# Substitutions in a nanobody against a TonB C-terminal domain-containing protein

The starting design is a 125-residue nanobody that finds no well-defined way to sit on its target, a TonB C-terminal domain-containing protein from Avrilella dinanensis. All structures and binding outcomes here are computational estimates, and none has been measured.

Target sequence: MRMIFAFLLLILSTDVSAQQDSVYVQTEVIVPETVTDSVDVPIRTNARFDKGLRAFRNYIAENFNFHNVNIEELNLDPQQAYYTVYLLFDIDENGNPQNFKPVNSTKENSVYKEAVRVVKSSRWVPATQNGKPISQTFSVPVSVYVEDLLGK

Starting binder: EVQLVESGGGLVEAGGSLRLSCVASGLTSSRNTMAWFRQVPGQEREFVSHITWKRGATYYADSVKGRFTISRDNAKNAMYLQMNELKPDDTAVYYCAASTSSVFLDNSDESFDFWGQGTQVTVSS

A model of the two together, with the target as the first chain:
């Protein structure tokens, strides 16, 4: 049963809109997908970063090493406010991030690779269904400011 | 310690203009982003606009694009929101917010660490 994965591919929802048509996906890109068992709606909890969304952002910011980024491959527009990569990944039944893919036309460049490296080491509370841990797929935008990339 | 102080709110007739100010103190990093949010009682806080420190790159919510202009005076550590063509739907408490993080996940209030106390804007019909 593979219905879950098609569901998370293109969460290019309207919640993230900005003037620059930011490629931000919706604010709650960690939104769980519904399991297919259609008979009775189970009690579900969503996977989440151990200390919440703000802690997740801070975790990424603290561990993202700009020295691992090769800025020449990015073809940065100096007037662009940020550079965004989109990560699709699973949080497994043990809370471990796995199976990373780029989505939303994200290239597998050094920004993407660094974002994956950092997120892969993170700790999550797994999703549950009727109290039992389950795997859950997420799409997460990671945006870094161009002025930080260019300033080194 | 970081403090953000808003001013410039008030009562204005529809079609009128207001200019909000936010003066920051205690922001020691050159890597900061400042933003305006607004909130109607009983509703979630809504993103309005943000501006980056060094390059002054700006973003606007669709609901205010073309009517509002965010700007910044780095010498005074101040941010401004010029609000033109005000509508009753713009009535809210307006908050100044700041983040010193080099990373953000979206324009939600979870991306900002420091907040002012807010200033009331009321637009009468």
């Amino acid at each position: 049963m593979r219905m879950i994965f098609a569901f998370l591919l293109l969460i290019l929802s309207t919640d993230v809109s900005a003037q620059q048509d930011s490629v931000y996906v919706q604010t709650e890109v960690i939104v769980p997908e519904t399991v297919t068992d259609s008979v009775d709606v189970p009690i579900r909890t969503n996977a989440r970063f151990d200390k919440g969304l703000r802690a997740f952002r801070n975790y990424i910011a603290e561990n993202f090493n700009f020295h691992n980024v090769n800025i020449e491959e990015l073809n940065l527009d100096p007037q662009q406010a940020y550079y965004t990569v989109y990560l699709l990944f699973d949080i497994d039944e043990n809370g471990n991030p796995q199976n990373f893919k780029p989505v939303n036309s994200t290239k597998e460049n050094s920004v993407y690779k660094e974002a994956v490296r950092v997120v892969k080491s993170s700790r999550w509370v797994p999703a549950t269904q009727n109290g039992k841990p389950i795997s859950q797929t997420f799409s997460v935008p990671v945006s870094v400011y161009v002025e930080d990339l260019l300033g080194k | 310690e970081v403090q953000l102080v808003e001013s410039g709110g008030g009562l204005v007739e529809a079609g009128g203009s207001l200019r909000l100010s936010c003066v920051a103190s205690g922001l020691t990093s050159s890597r900061n982003t400042m933003a305006w949010f607004r909130q109607v009682p009983g509703q979630e806080r809504e993103f309005v606009s943000h501006i980056t420190w060094k390059r002054g790159a700006t973003y606007y919510a669709d609901s205010v694009k073309g009517r509002f202009t965010i700007s910044r005076d780095n010498a005074k550590n101040a941010m401004y929101l010029q609000m033109n063509e005000l509508k009753p739907d713009d009535t809210a408490v307006y908050y100044c917010a700041a983040s010193t993080s080099s990373v953000f996940l979206d324009n939600s209030d979870e991306s900002f660490d420091f907040w002012g106390q807010g200033t009331q804007v009321t637009v009468s019909s």

Numbering runs sequentially along each chain and follows no antibody scheme. Every substitution is made in the binder, and each design is compared with the parent sequence, meaning the best design up to that point.

1. Introducing Tyr59Met into CDR2 keeps predicted affinity about where it was. A flexible thioether replaces an aromatic ring, but neither version has a reliable placement on the target, so there are no contacts to compare. The parent sequence keeps Tyr59.

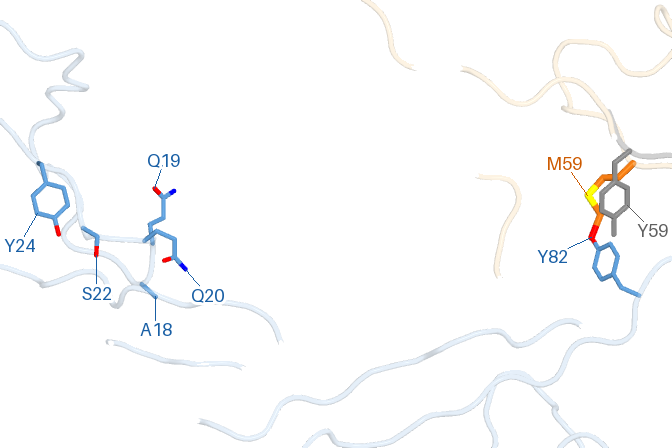
Tyr59Met is shown with the old side chain in gray, the new one in orange, and target residues including Gln19, Tyr24 and Tyr82 in blue. Each close-up shows one of several predicted models, with close polar atoms joined by dashes; the text counts only contacts that most of the models share.

2. With Ser99Pro in CDR3, computed binding comes out weaker than for the parent sequence. Proline restricts the backbone and removes an amide hydrogen, which may disturb the base of the loop, though the complex is too uncertain to confirm that. Ser99 stays.

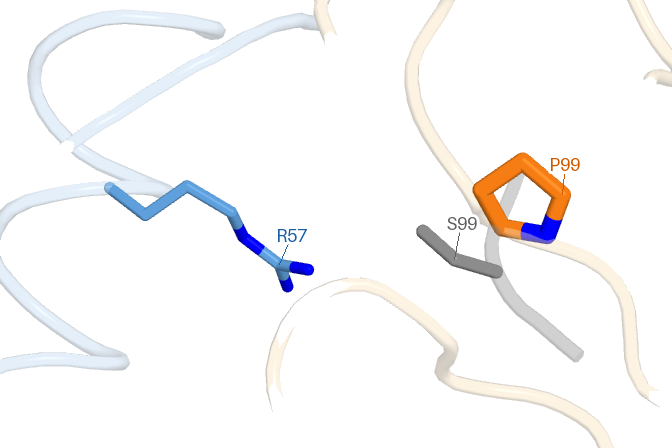
Ser99Pro is shown with target Arg57.

3. Phe104Trp and Leu105Arg, made together in CDR3, weaken predicted affinity. One enlarges an aromatic ring and the other puts a charge in place of a hydrophobic side chain. The binder still has no settled position, and the two effects cannot be separated. Both substitutions are dropped.

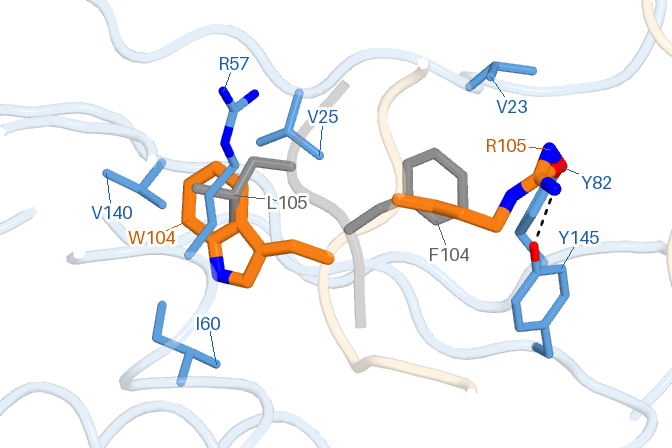
Phe104Trp and Leu105Arg appear among target residues including Arg57, Ile60, Tyr82 and Tyr145.

4. Ser99Asp looks likely to make little difference to modelled affinity. Aspartate adds a negative charge while leaving the backbone freer than proline does, which might be why it is better tolerated. No dependable interface emerges, and the parent sequence is unchanged.

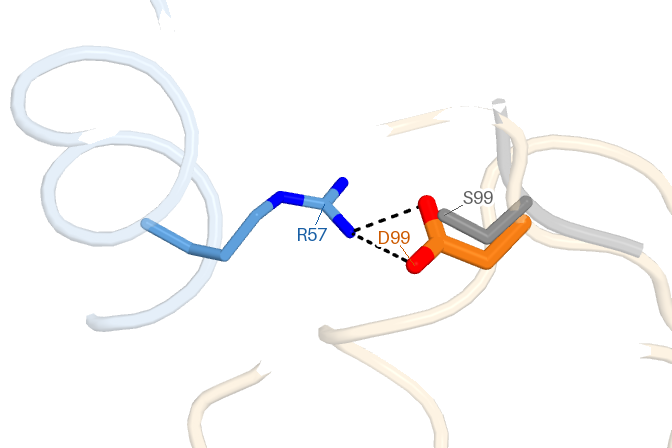
Ser99Asp is shown with target Arg57.

5. For Thr52Lys in CDR2, the computed effect on binding is unfavorable. A short polar side chain becomes long and positively charged, but without a credible pose there are no contacts to explain the loss. Thr52 is retained.

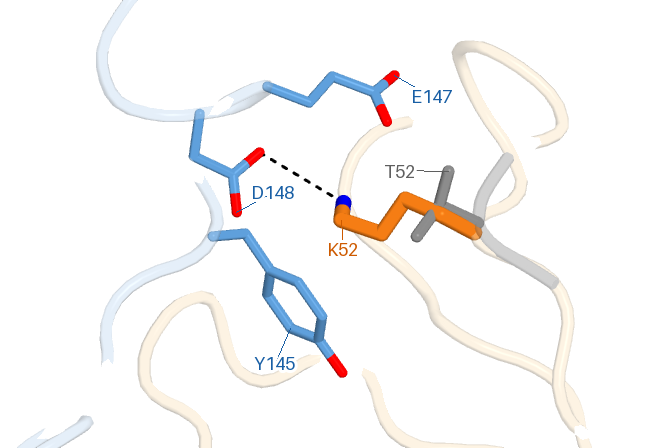
Thr52Lys is drawn with target Tyr145, Glu147 and Asp148.

6. If Asn32Tyr in CDR1 and Ser102Lys in CDR3 are introduced together, predicted binding improves greatly. The binder now takes up a well-defined position. Its Lys102 rests against target Phe66, a reasonable pairing because lysine has a long hydrocarbon stem that can lie along a ring. Binder Tyr32 makes no consistent target contact, although it could help shape the loops. Neither substitution is tested alone, so the gain belongs to the pair, and both enter the parent sequence.

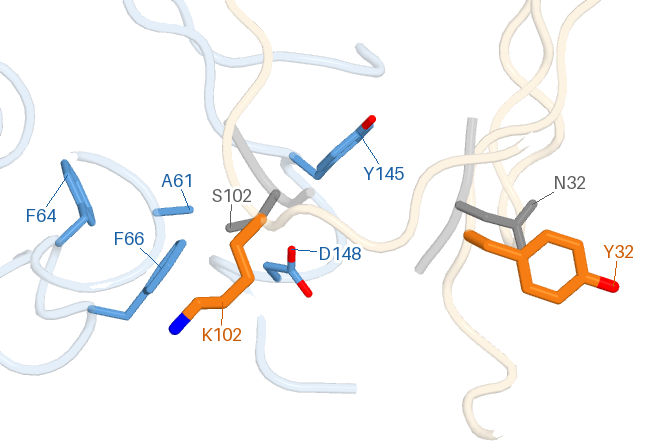
Asn32Tyr and Ser102Lys appear with target Ala61, Phe64, Phe66, Tyr145 and Asp148.

7. Introducing Leu105Glu into CDR3 sharply lowers predicted affinity. In the parent sequence, the leucine nestles against target Phe56 and Arg57 on a helix and Val142 on a strand. With glutamate, the binder no longer has a defined pose. The likely problem is the cost of burying a carboxylate in a largely hydrophobic spot, even with an arginine nearby. Leu105 stays.

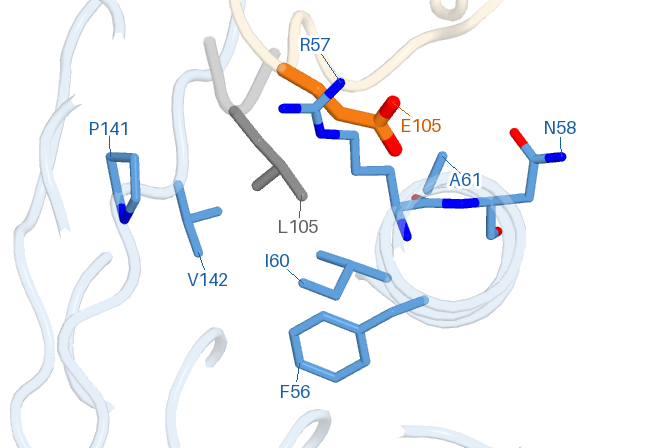
Leu105Glu is shown among target residues including Phe56, Arg57, Ile60 and Val142.

8. With Thr33Ala in CDR1, modelled binding comes out much stronger than for the parent sequence. The threonine hydrogen-bonds to target Tyr145, whereas alanine simply packs against it. Binder His50 now both packs against that tyrosine and hydrogen-bonds to it, and binder Thr52 gains contact with target Ala81. Binder Lys54 and Glu110 lose their packing against target Glu147 and Arg54, respectively. The smaller side chain probably lets the target tyrosine settle in beside a different hydrogen-bonding partner. Ala33 is carried forward.

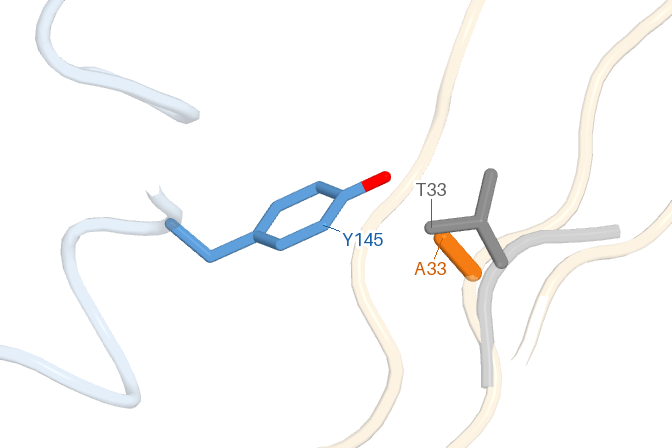
Thr33Ala is shown with target Tyr145.

9. Tyr59Trp greatly weakens predicted affinity. Either ring lies against target Tyr82, but with tryptophan, binder Asn107 loses its hydrogen bond to that residue, and binder Thr52 no longer packs against target Ala81 and Glu147. The larger indole seems to keep its own contact at the expense of the fit around it. The parent sequence keeps Tyr59.

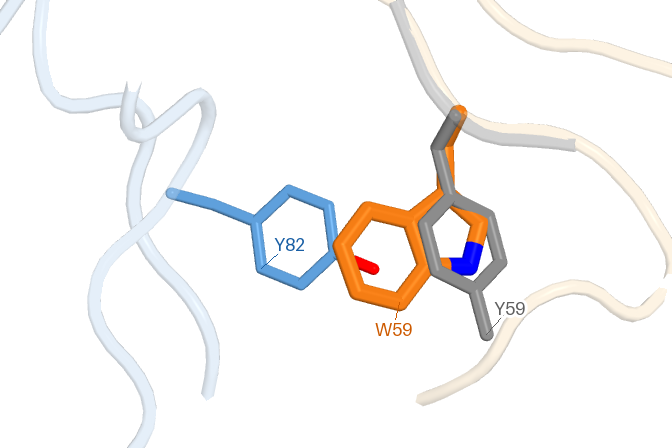
Tyr59Trp is shown with target Tyr82, the old binder superimposed on the new pose.

10. Arg55Gln in CDR2 registers as roughly neutral for computed affinity. The arginine hydrogen-bonds to the backbone of target Pro78, and engages target Glu147 through packing and a backbone hydrogen bond. Glutamine instead lies against target Gln79 and Ala81, and the binder shifts. Binder Ala33 and His50 let go of target Tyr145, the histidine now bonding to target Tyr82, while binder Arg31 comes to rest on target Tyr145 and Asp148. The gains and losses apparently balance, and Arg55 stays.

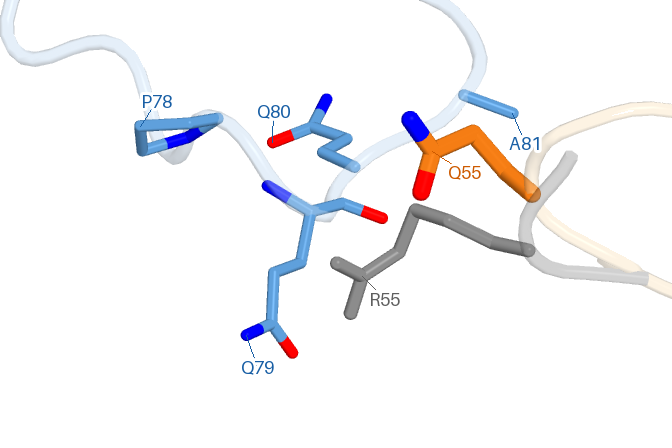
Arg55Gln is shown with target Pro78, Gln79, Gln80 and Ala81, the old binder superimposed on the new pose.

11. For Asp106Gly in CDR3, the predicted effect on binding is favorable. The aspartate only grazes target Pro141, and glycine is just as lightly in touch with target Asp21, Pro141 and Ser143. The clearer changes are nearby, where binder Val103 gains packing against target Phe64 and binder Leu105 gives up target Phe56. Glycine's backbone freedom, or the removal of a charge with no evident target partner, may let the loop seat better. Gly106 joins the parent sequence.

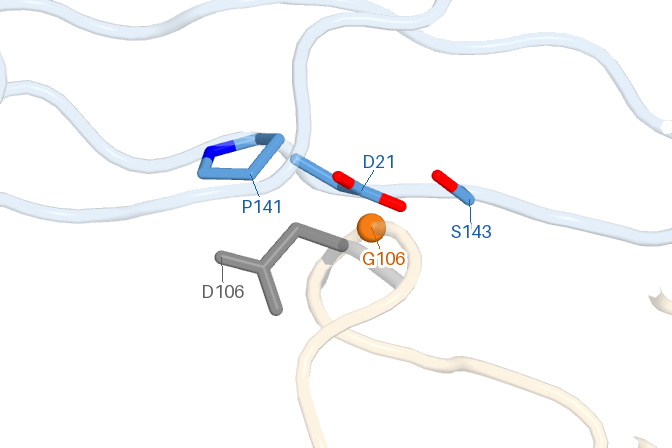
Asp106Gly is shown with target Asp21, Pro141 and Ser143, the old binder superimposed on the new pose.

12. If Tyr59His is introduced, expected binding is essentially unchanged. Histidine preserves the packing against target Tyr82 and adds a hydrogen bond to it. A new hydrogen bond need not bring a net gain, since both partners must give up water to form it. Set beside the tryptophan result, this suggests that a single ring suits the available space. Tyr59 is retained.

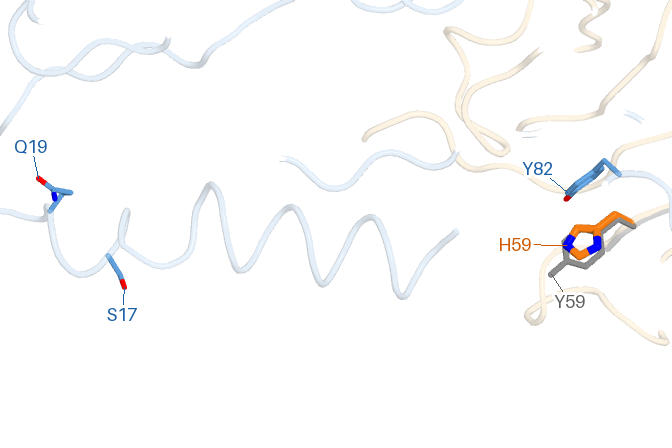
Tyr59His appears with target Ser17, Gln19 and Tyr82.

13. Introducing Phe104Tyr into CDR3 lowers predicted affinity by a wide margin. The phenylalanine packs against target Tyr82, Ser143 and Tyr145, and its backbone hydrogen-bonds to that of the serine. Tyrosine keeps these contacts except the one with target Tyr145, which also parts from binder His50, while binder Trp53 loses target Asp148. New packing by binder Lys54, Val103 and Leu105 does not compensate. The added hydroxyl plausibly finds no comfortable place and unsettles the aromatic cluster. Phe104 stays.

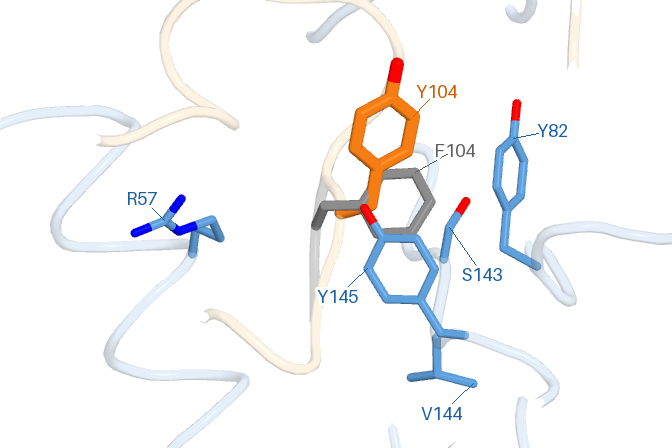
Phe104Tyr is drawn with target Arg57, Tyr82, Ser143, Val144 and Tyr145.

14. With Arg55Asn, computed binding comes out weaker than for the parent sequence. The arginine now hydrogen-bonds to the target backbone at Pro78 and Gln80, and adds a salt bridge to its other contacts with target Glu147. Asparagine makes no persistent contact. Since the uncharged glutamine is tolerated in an earlier parent sequence, reach may matter more than charge, with asparagine too short to find other partners. Arg55 is kept.

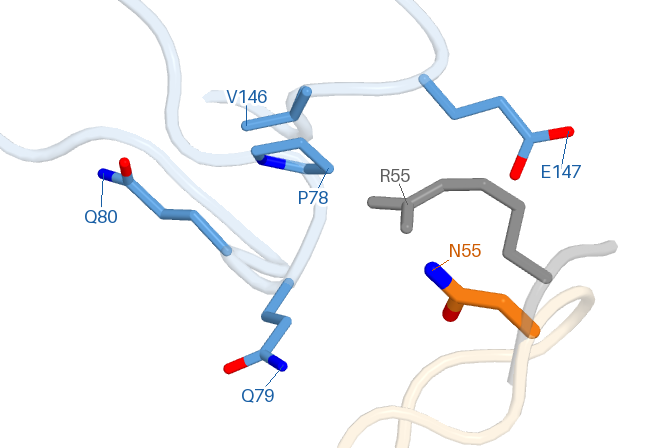
Arg55Asn is shown with target Pro78, Gln79, Gln80, Val146 and Glu147.

15. Phe112His in CDR3 weakens modelled affinity. Its backbone hydrogen bond to target Arg54 survives, so the direct contact does not explain the result. Elsewhere, binder Val103 loses target Phe64 and binder Asn107 loses its hydrogen bond to target Tyr82, although binder Leu105 and Glu110 gain packing. The phenyl ring may support the shape of CDR3 better than the more polar imidazole does. Phe112 remains.

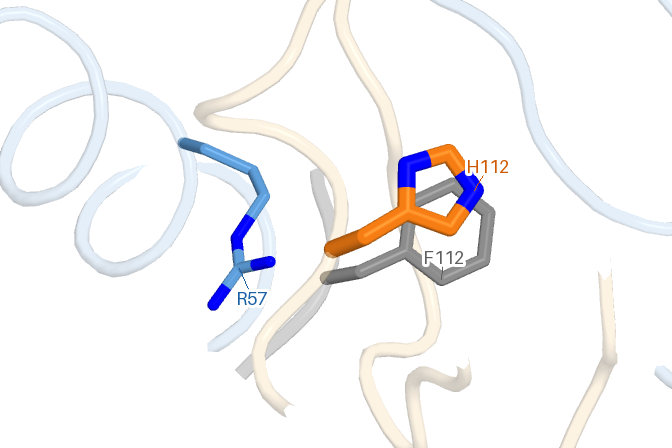
Phe112His is shown with target Arg57.

16. Phe104Ile shows up as a large loss of predicted affinity. Isoleucine still touches target Tyr82, Ser143 and Tyr145 and keeps the backbone hydrogen bond, and only the packing of binder Val103 against target Phe64 disappears. The contacts do not account for so large a drop. One possibility is that branching at the beta carbon fits poorly this close to the target strand. The substitution is dropped.

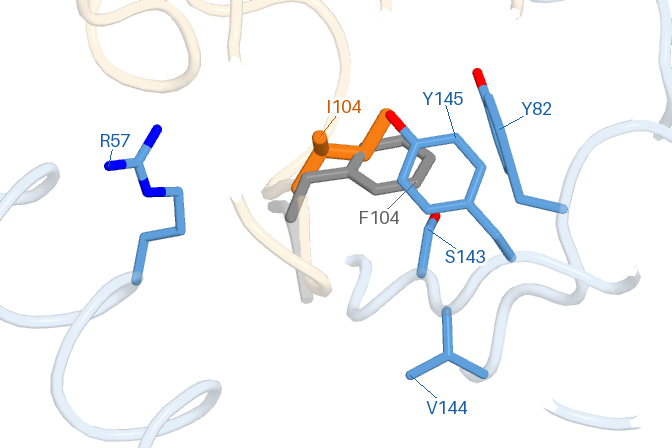
Phe104Ile is drawn with target Arg57, Tyr82, Ser143, Val144 and Tyr145.

17. For Phe104Leu, the computed effect on binding is about nil. Leucine loses target Tyr82 but holds on to target Ser143 and Tyr145, including the backbone hydrogen bond. Binder Tyr59 gains a hydrogen bond to target Asp21, binder Leu105 regains target Phe56, and binder Gly106 pairs its backbone with that of target Pro141. Binder Val103 again loses target Phe64, so that loss alone is unlikely to explain the isoleucine result. Hydrophobic shape seems to matter more here than aromaticity. The parent sequence keeps Phe104.

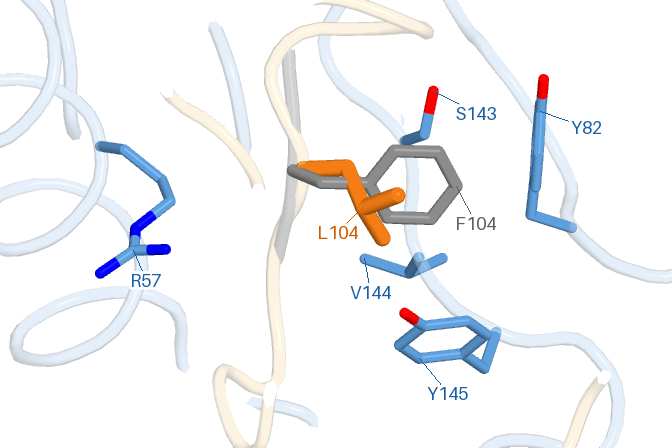
Phe104Leu is drawn with target Arg57, Tyr82, Ser143, Val144 and Tyr145.

The best design overall is design 11, which carries Asn32Tyr, Thr33Ala, Ser102Lys and Asp106Gly. It has a confidently modelled interface and is predicted to bind far better than the starting design.

Final binder: EVQLVESGGGLVEAGGSLRLSCVASGLTSSRYAMAWFRQVPGQEREFVSHITWKRGATYYADSVKGRFTISRDNAKNAMYLQMNELKPDDTAVYYCAASTSKVFLGNSDESFDFWGQGTQVTVSS

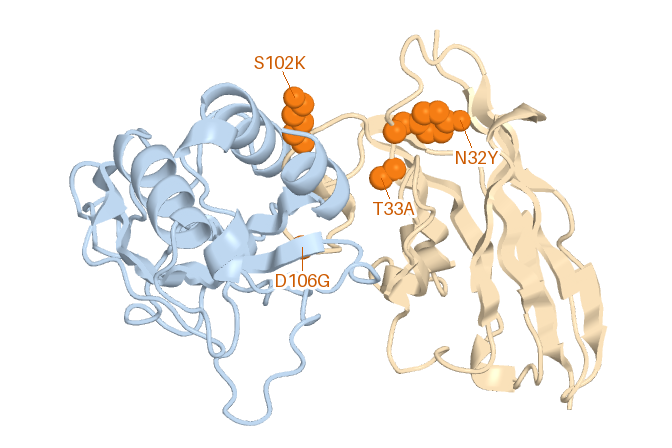
The whole final complex is shown with the target in pale blue, the binder in pale orange, and the side chains that differ from the start as orange spheres.

The predictions favor a binder that covers both the target's strand residues Tyr82, Ser143 and Tyr145 and its helical face from Leu53 to Ala61. CDR3 spans these surfaces with a hydrophobic run at binder positions 103 to 105. Position 104 does best with phenylalanine or leucine, its backbone paired with target Ser143, and position 105 with leucine against target Leu53 and Arg57. Glycine is preferred to aspartate at binder position 106, and binder Lys102, lying on target Phe66, is favored in combination with binder Tyr32.

Around target Tyr145, the models prefer a small alanine at binder position 33, with binder His50, Thr52 and Trp53 also packing against the ring. Binder position 59 suits tyrosine or histidine against target Tyr82, and position 55 suits a polar side chain long enough to reach the target loop from Pro78 to Ala81. Salt bridges complete the modelled interface, linking binder Arg55 to target Glu147, binder Arg31 to target Asp148, and binder Asp113 to target Arg54 and Arg57, although no substitution tests binder positions 31 or 113.

The predictions argue most strongly against glutamate at binder position 105, tyrosine or isoleucine at 104, and tryptophan at 59. They also disfavor shortening binder Arg55 to asparagine or replacing binder Phe112 with histidine.